Client: The target is a DUF721 domain-containing protein from Actinomycetota: MNANRGPQRIDASLEKLLGNLNAPSVDVLDVIFRAWGSIVGPDLAEHTRPGSIDGDLLTVTADDPTWAAEFRWLEKEVVARLAEATGSDRIHRLHVRVSRGS

The starting nanobody is: QVQLVESGGGSVQAGGSLRLSCAASGVTISDFLLGWFRQAPGKQREFVAAIDRSGDDTYYADSVKGRFTITRDNAKNTMYLQMDSLKPEDTAVYYCNAKLLGLGAPTADYWGQGTQVTVSS

Consultant: Every structure and effect on binding here is a computed prediction, not a measurement.

Client: Numbering sequentially along each chain, the first step is R53Y+D109K. The binder's R53, in CDR2, forms a salt bridge with target E70 and rests on W73; D109, in CDR3, grazes target W67. Does this variant enhance binding?

Consultant: No, it reduces predicted binding, and no reliable pose emerges. Tyrosine cannot form the salt bridge, but the charge reversal at 109 could also be responsible.

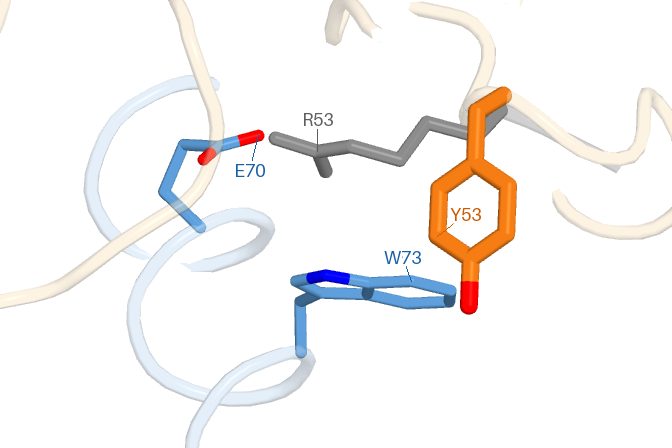
R53Y laid onto the starting pose near E70 and W73, with the old side chain gray, the new one orange and target residues blue. Throughout, dashed lines are the polar contacts of just the one model drawn; the text follows the consensus of the predictions, so the two can differ.

Client: Does R53H+Y59H give better affinity than the parent, still the starting design? Y59, also in CDR2, lies against target A69.

Consultant: No, poorer predicted affinity, with an uncertain pose. Histidine, shorter and mostly neutral, is probably a weak partner for E70, though the two mutations cannot be separated.

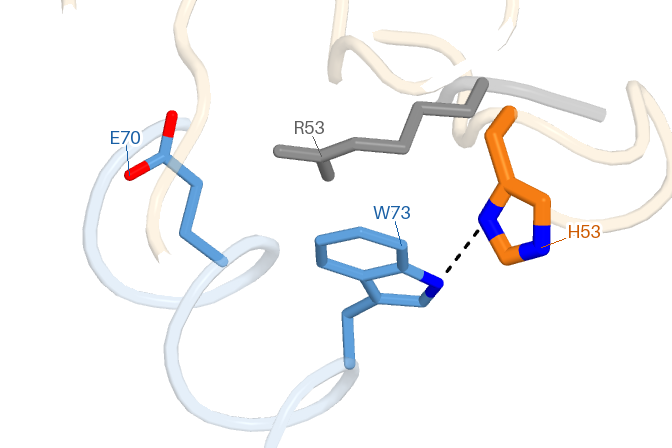
R53H with target E70 and W73.

Client: Can L101F be regarded as beneficial? L101, in CDR3, sits against target L44, W67 and E70, and its backbone hydrogen-bonds to E70.

Consultant: No, it is predicted to be detrimental. The model cannot place this variant with confidence; the ring may fit poorly in the leucine's space.

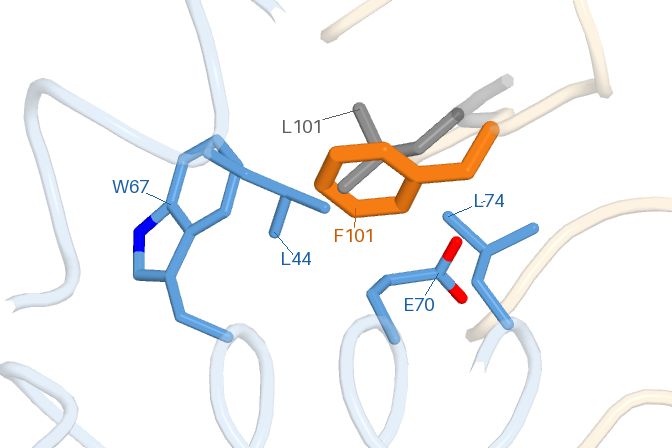
L101F laid onto the parent's pose beside target L44, W67, E70 and L74.

Client: Does L101I+L103I enhance binding? L103, further along CDR3, touches target V40, L74, E77, V78 and R81.

Consultant: Yes, it greatly enhances predicted binding and becomes the parent. I101 keeps the leucine's contacts, while I103 keeps all but V78, so contacts hardly explain the gain. Isoleucine branches nearer the backbone and may steady the loop against this hydrophobic patch, but neither mutation can take sole credit.

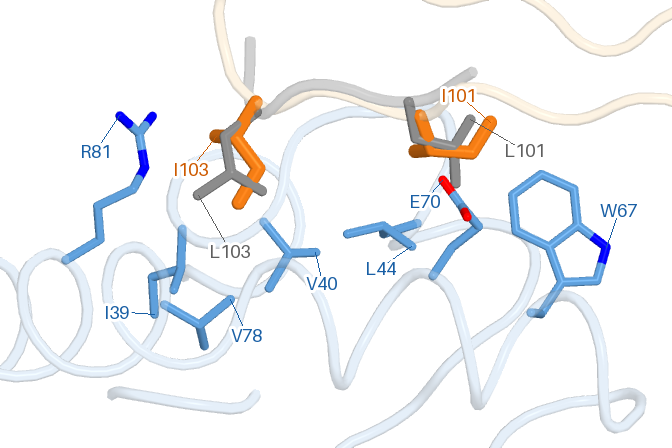
L101I+L103I among target I39, V40, L44, W67, E70, V78 and R81.

Client: Does K99N+D109V improve on that parent's affinity? K99, in CDR3, hydrogen-bonds to target T66 and lies along T66, W67 and E70, while D109 brushes W67.

Consultant: No, far poorer predicted affinity, without a dependable pose. Asparagine lacks lysine's reach and charge, and valine removes a polar group, so either could matter.

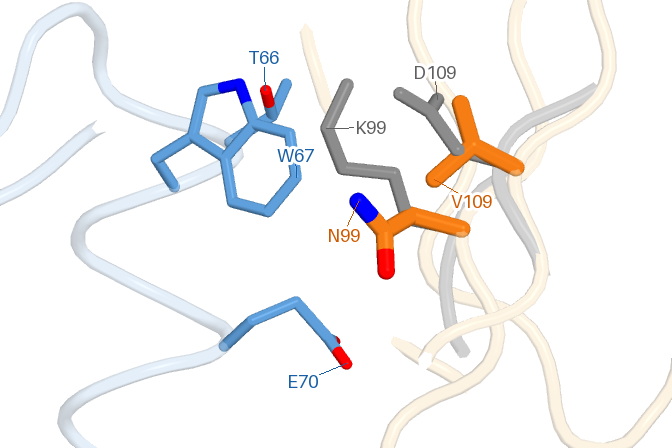
K99N+D109V laid onto the parent's pose near target T66, W67 and E70.

Client: Is I101N beneficial? I101 nestles against target L44, W67 and E70.

Consultant: No, it is detrimental in the model. N101 still touches E70 and keeps the backbone hydrogen bond, but loses L44 and W67. A polar amide probably suits those nonpolar neighbors poorly.

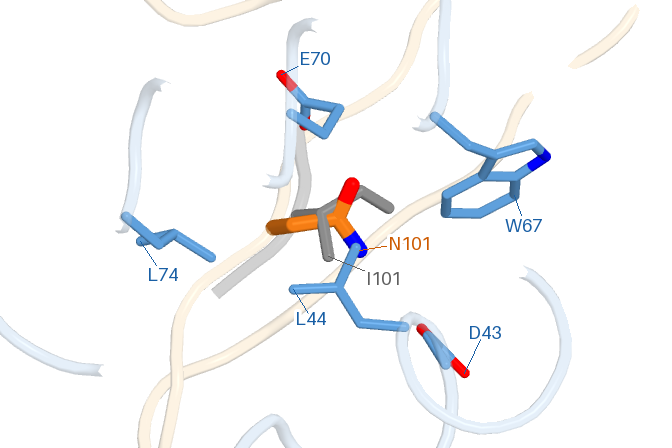
I101N with target D43, L44, W67, E70 and L74.

Client: Does A50N+I103K enhance binding? A50, in CDR2, just reaches target T66; I103 contacts V40, L74, E77 and R81.

Consultant: No, predicted binding falls sharply, and the pose is unresolved. Lysine might pair with E77, but would bring charge beside V40, L74 and the positive R81. Asparagine could also crowd position 50.

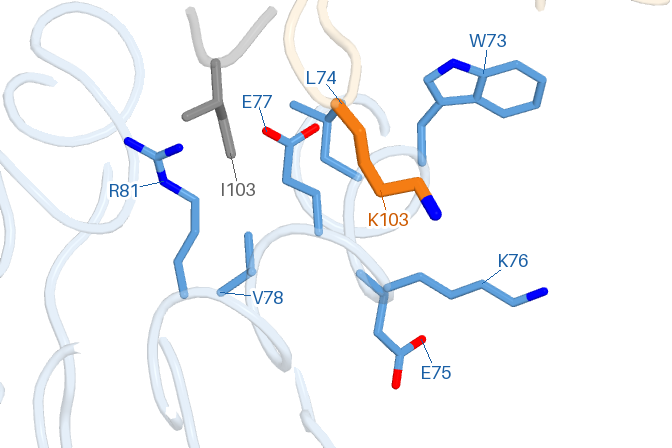
I103K laid onto the parent's pose beside target W73, L74, E77, V78 and R81.

Client: Does D109S alone give better affinity than the parent? The aspartate only skims target W67.

Consultant: No, much poorer predicted affinity, and no trustworthy pose. So faint a contact does not explain this; the aspartate may help shape CDR3.

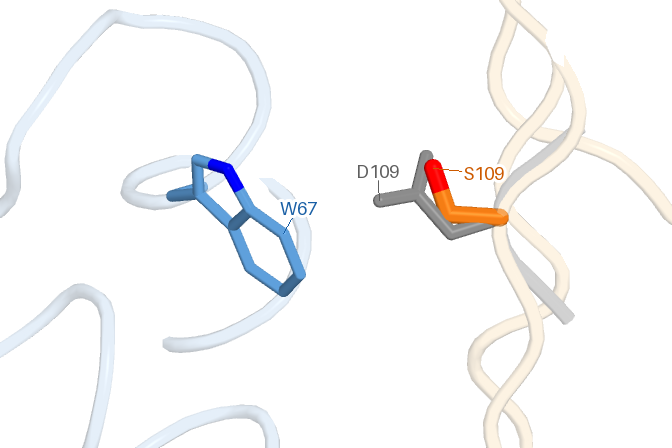
D109S laid onto the parent's pose near target W67.

Client: Can L33R be considered beneficial? L33, in CDR1, rests against target T66 and A69.

Consultant: No, it is predicted to be strongly detrimental, with no convincing pose. Although the acidic E70 is nearby, arginine may be too long for this spot.

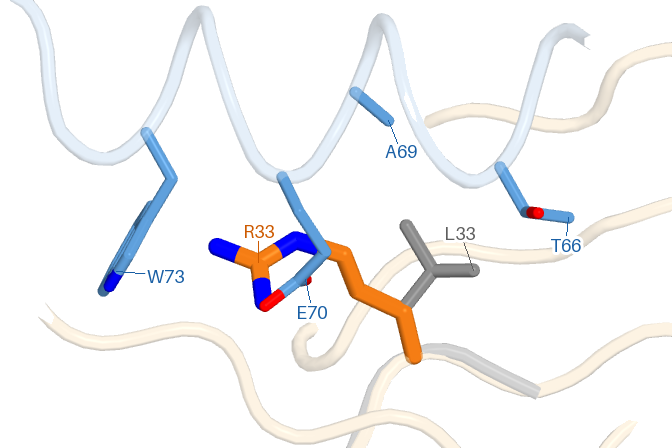
L33R laid onto the parent's pose near target T66, A69, E70 and W73.

Client: Does G102R enhance binding? G102 sits between the CDR3 isoleucines and lightly touches target L74.

Consultant: Yes, it enhances predicted binding and is carried forward. R102 still only grazes L74, so the contacts offer no explanation. Replacing glycine might stiffen the loop, or the positive charge might suit the target's nearby acidic residues.

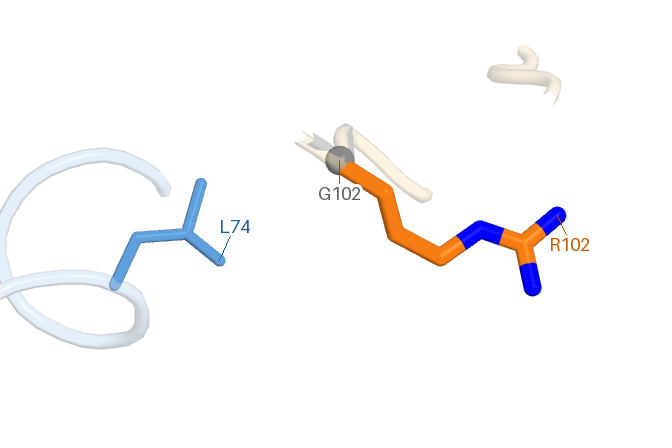
G102R beside target L74.

Client: Does I101F+I103L beat this new parent's affinity? Here I101 touches target D43, L44, W67 and E70, and I103 touches V40, L44, L74, E77 and R81.

Consultant: No, far poorer predicted affinity. F101 adds L74 but loses its backbone hydrogen bond to E70. L103 trades L44 for V78 and gains a backbone hydrogen bond to R81. The loop seems to settle differently, and the new contacts apparently do not compensate.

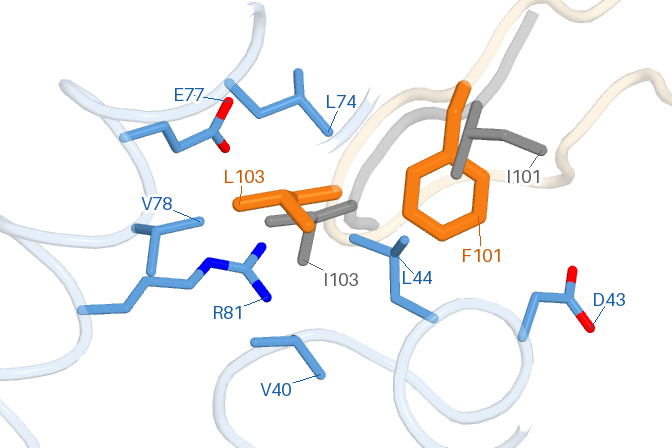
I101F+I103L among target V40, D43, L44, L74, E77, V78 and R81.

Client: Is L33T+T107S beneficial? L33 lies on target T66 and A69, and T107, in CDR3, hydrogen-bonds to target D43.

Consultant: Yes, it is predicted to be beneficial, and becomes the parent. T33 keeps T66, leaves A69 and now touches and hydrogen-bonds to E70; S107 preserves the bond to D43. The binder's Y59 shifts from A69 to P65, and its F47 loses T66. The new hydrogen bond is a plausible cause, though neither mutation is tested alone.

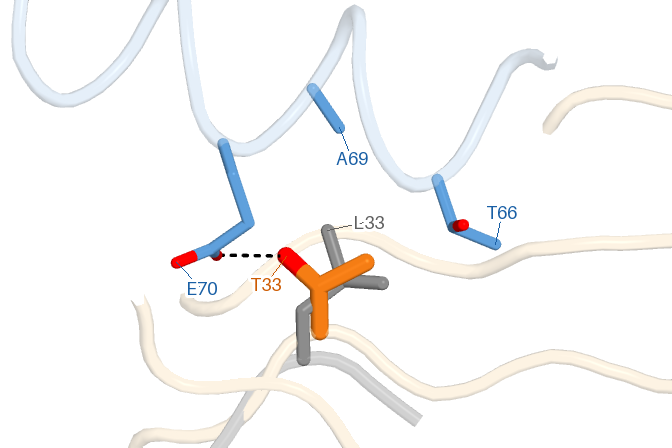
L33T with target T66, A69 and E70.

Client: Does T33N+I101F enhance binding? T33 touches target T66 and bonds to E70, while I101 now meets L44, W67, E70 and L74.

Consultant: No, it greatly reduces predicted binding. N33 keeps the hydrogen bond but loses T66. F101 exchanges L44 and L74 for D43, and the binder's I103 also loses L44. Weaker hydrophobic packing is a likely contributor.

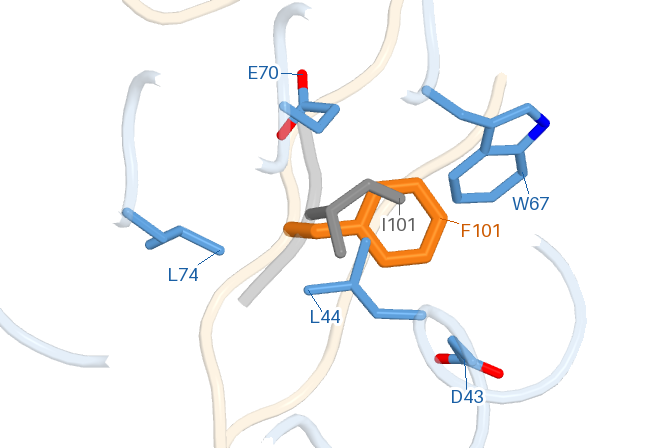
I101F with target D43, L44, W67, E70 and L74.

Client: Does R53W+N97S give better affinity than the parent? R53 pairs with target E70 and leans on W73; N97, in CDR3, brushes target T66.

Consultant: No, poorer predicted affinity. W53 still meets W73 but loses the salt bridge, and S97 makes no lasting contact. Ring packing probably cannot replace the charge pair, although N97S may contribute.

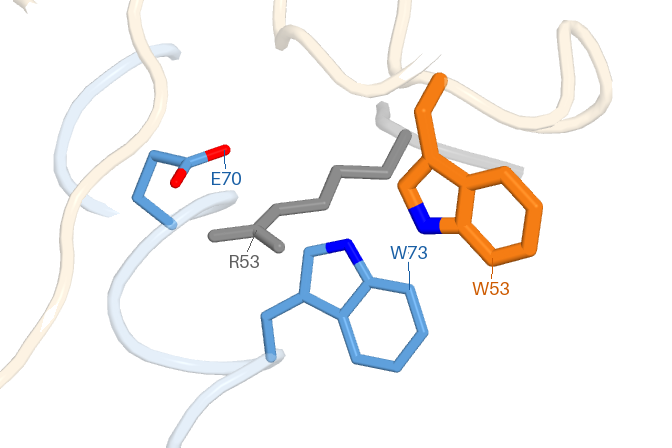
R53W with target E70 and W73.

Client: Can L100I be regarded as beneficial? L100, in CDR3, has only a glancing contact with target E70.

Consultant: No, it is predicted to be inconsequential, so the parent stays. I100 is just as peripheral, which probably explains why its branching matters little.

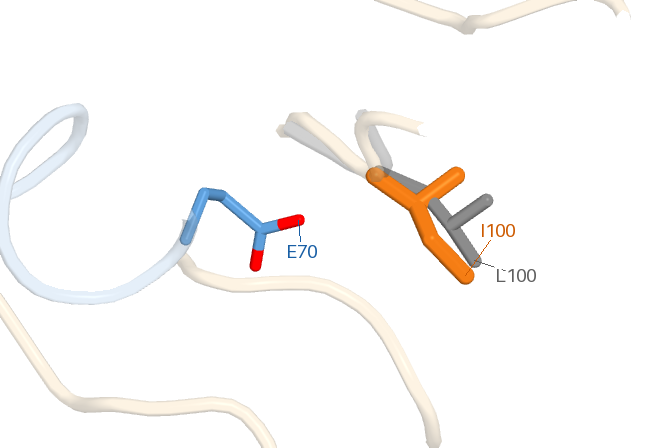
L100I near target E70.

Client: Does I101F on its own enhance this parent's binding? I101 sits among target L44, W67, E70 and L74.

Consultant: No, it reduces predicted binding. F101 keeps W67 and the backbone hydrogen bond and gains D43, but no longer packs against L44, E70 or L74. The binder's I103 loses L44, and S107 loses its bond to D43. The ring appears to disturb the whole loop's fit, consistent with the other F101 variants.

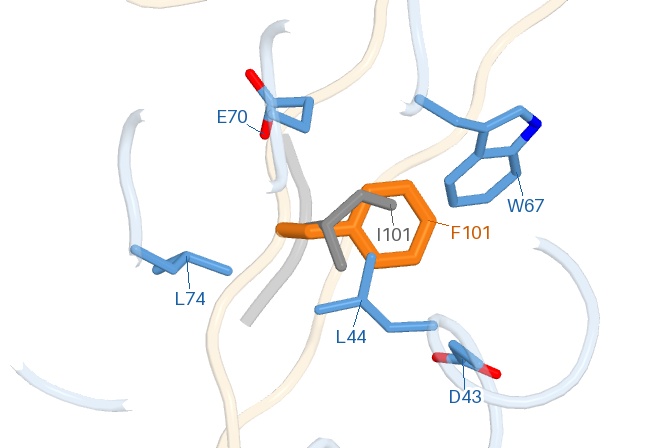
I101F beside target D43, L44, W67, E70 and L74.

Client: Does D109N give better affinity than the parent? D109 still just brushes target W67.

Consultant: No, about equal predicted affinity, and it is not kept. N109 makes the same faint contact. Since serine fares badly, albeit in an earlier parent, aspartate's size and polar shape may matter more than its charge.

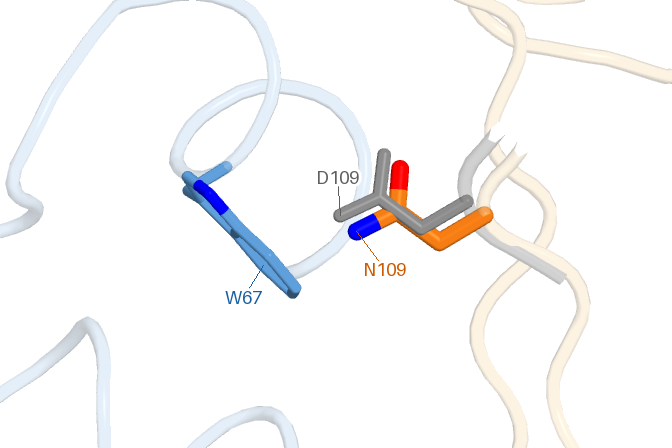
D109N near target W67.

Client: Is G35N+K99N beneficial? G35, in CDR1, grazes target T66; K99 hydrogen-bonds to T66 and lies against T66 and W67.

Consultant: No, it is predicted to be very detrimental, and the pose is uncertain. Both K99N variants fare badly, suggesting that lysine matters, but each carries another mutation, and position 35 may lack room for a side chain.

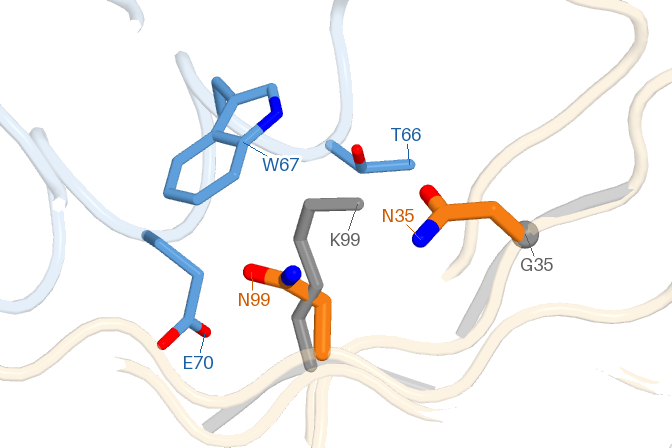
G35N+K99N laid onto the parent's pose near target T66, W67 and E70.

Client: Which design comes out best overall?

Consultant: The one carrying L33T+L101I+G102R+L103I+T107S, with a confidently modelled interface and far better predicted binding than the start: QVQLVESGGGSVQAGGSLRLSCAASGVTISDFTLGWFRQAPGKQREFVAAIDRSGDDTYYADSVKGRFTITRDNAKNTMYLQMDSLKPEDTAVYYCNAKLIRIGAPSADYWGQGTQVTVSS

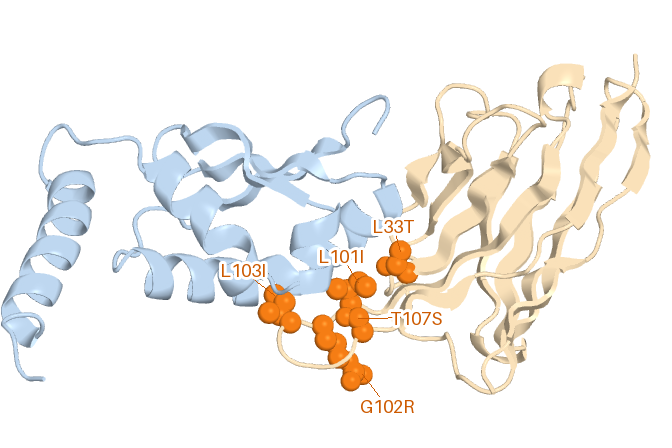
The final complex, with the target pale blue, the binder pale orange and side chains that differ from the start as orange spheres.

Client: What does this target want from a binder?

Consultant: The predictions favor isoleucines at binder positions 101 and 103, covering the target's helical patch of V40, L44, W67 and L74. Around target E70, they favor a salt bridge from R53, a small hydrogen-bonding threonine at 33 and the backbone of 101. The binder's K99 bonds to target T66 and its S107 to D43, while framework F37 and F47, along with Y59, cover D64 through T66. Arginine is preferred to glycine at 102, and aspartate or asparagine suits 109, although neither position makes much contact.

They argue against phenylalanine or asparagine at 101, arginine at 33 and serine at 109. Lysine at 103 and replacements for R53 or K99 also look unfavorable, though that evidence comes only from paired mutations.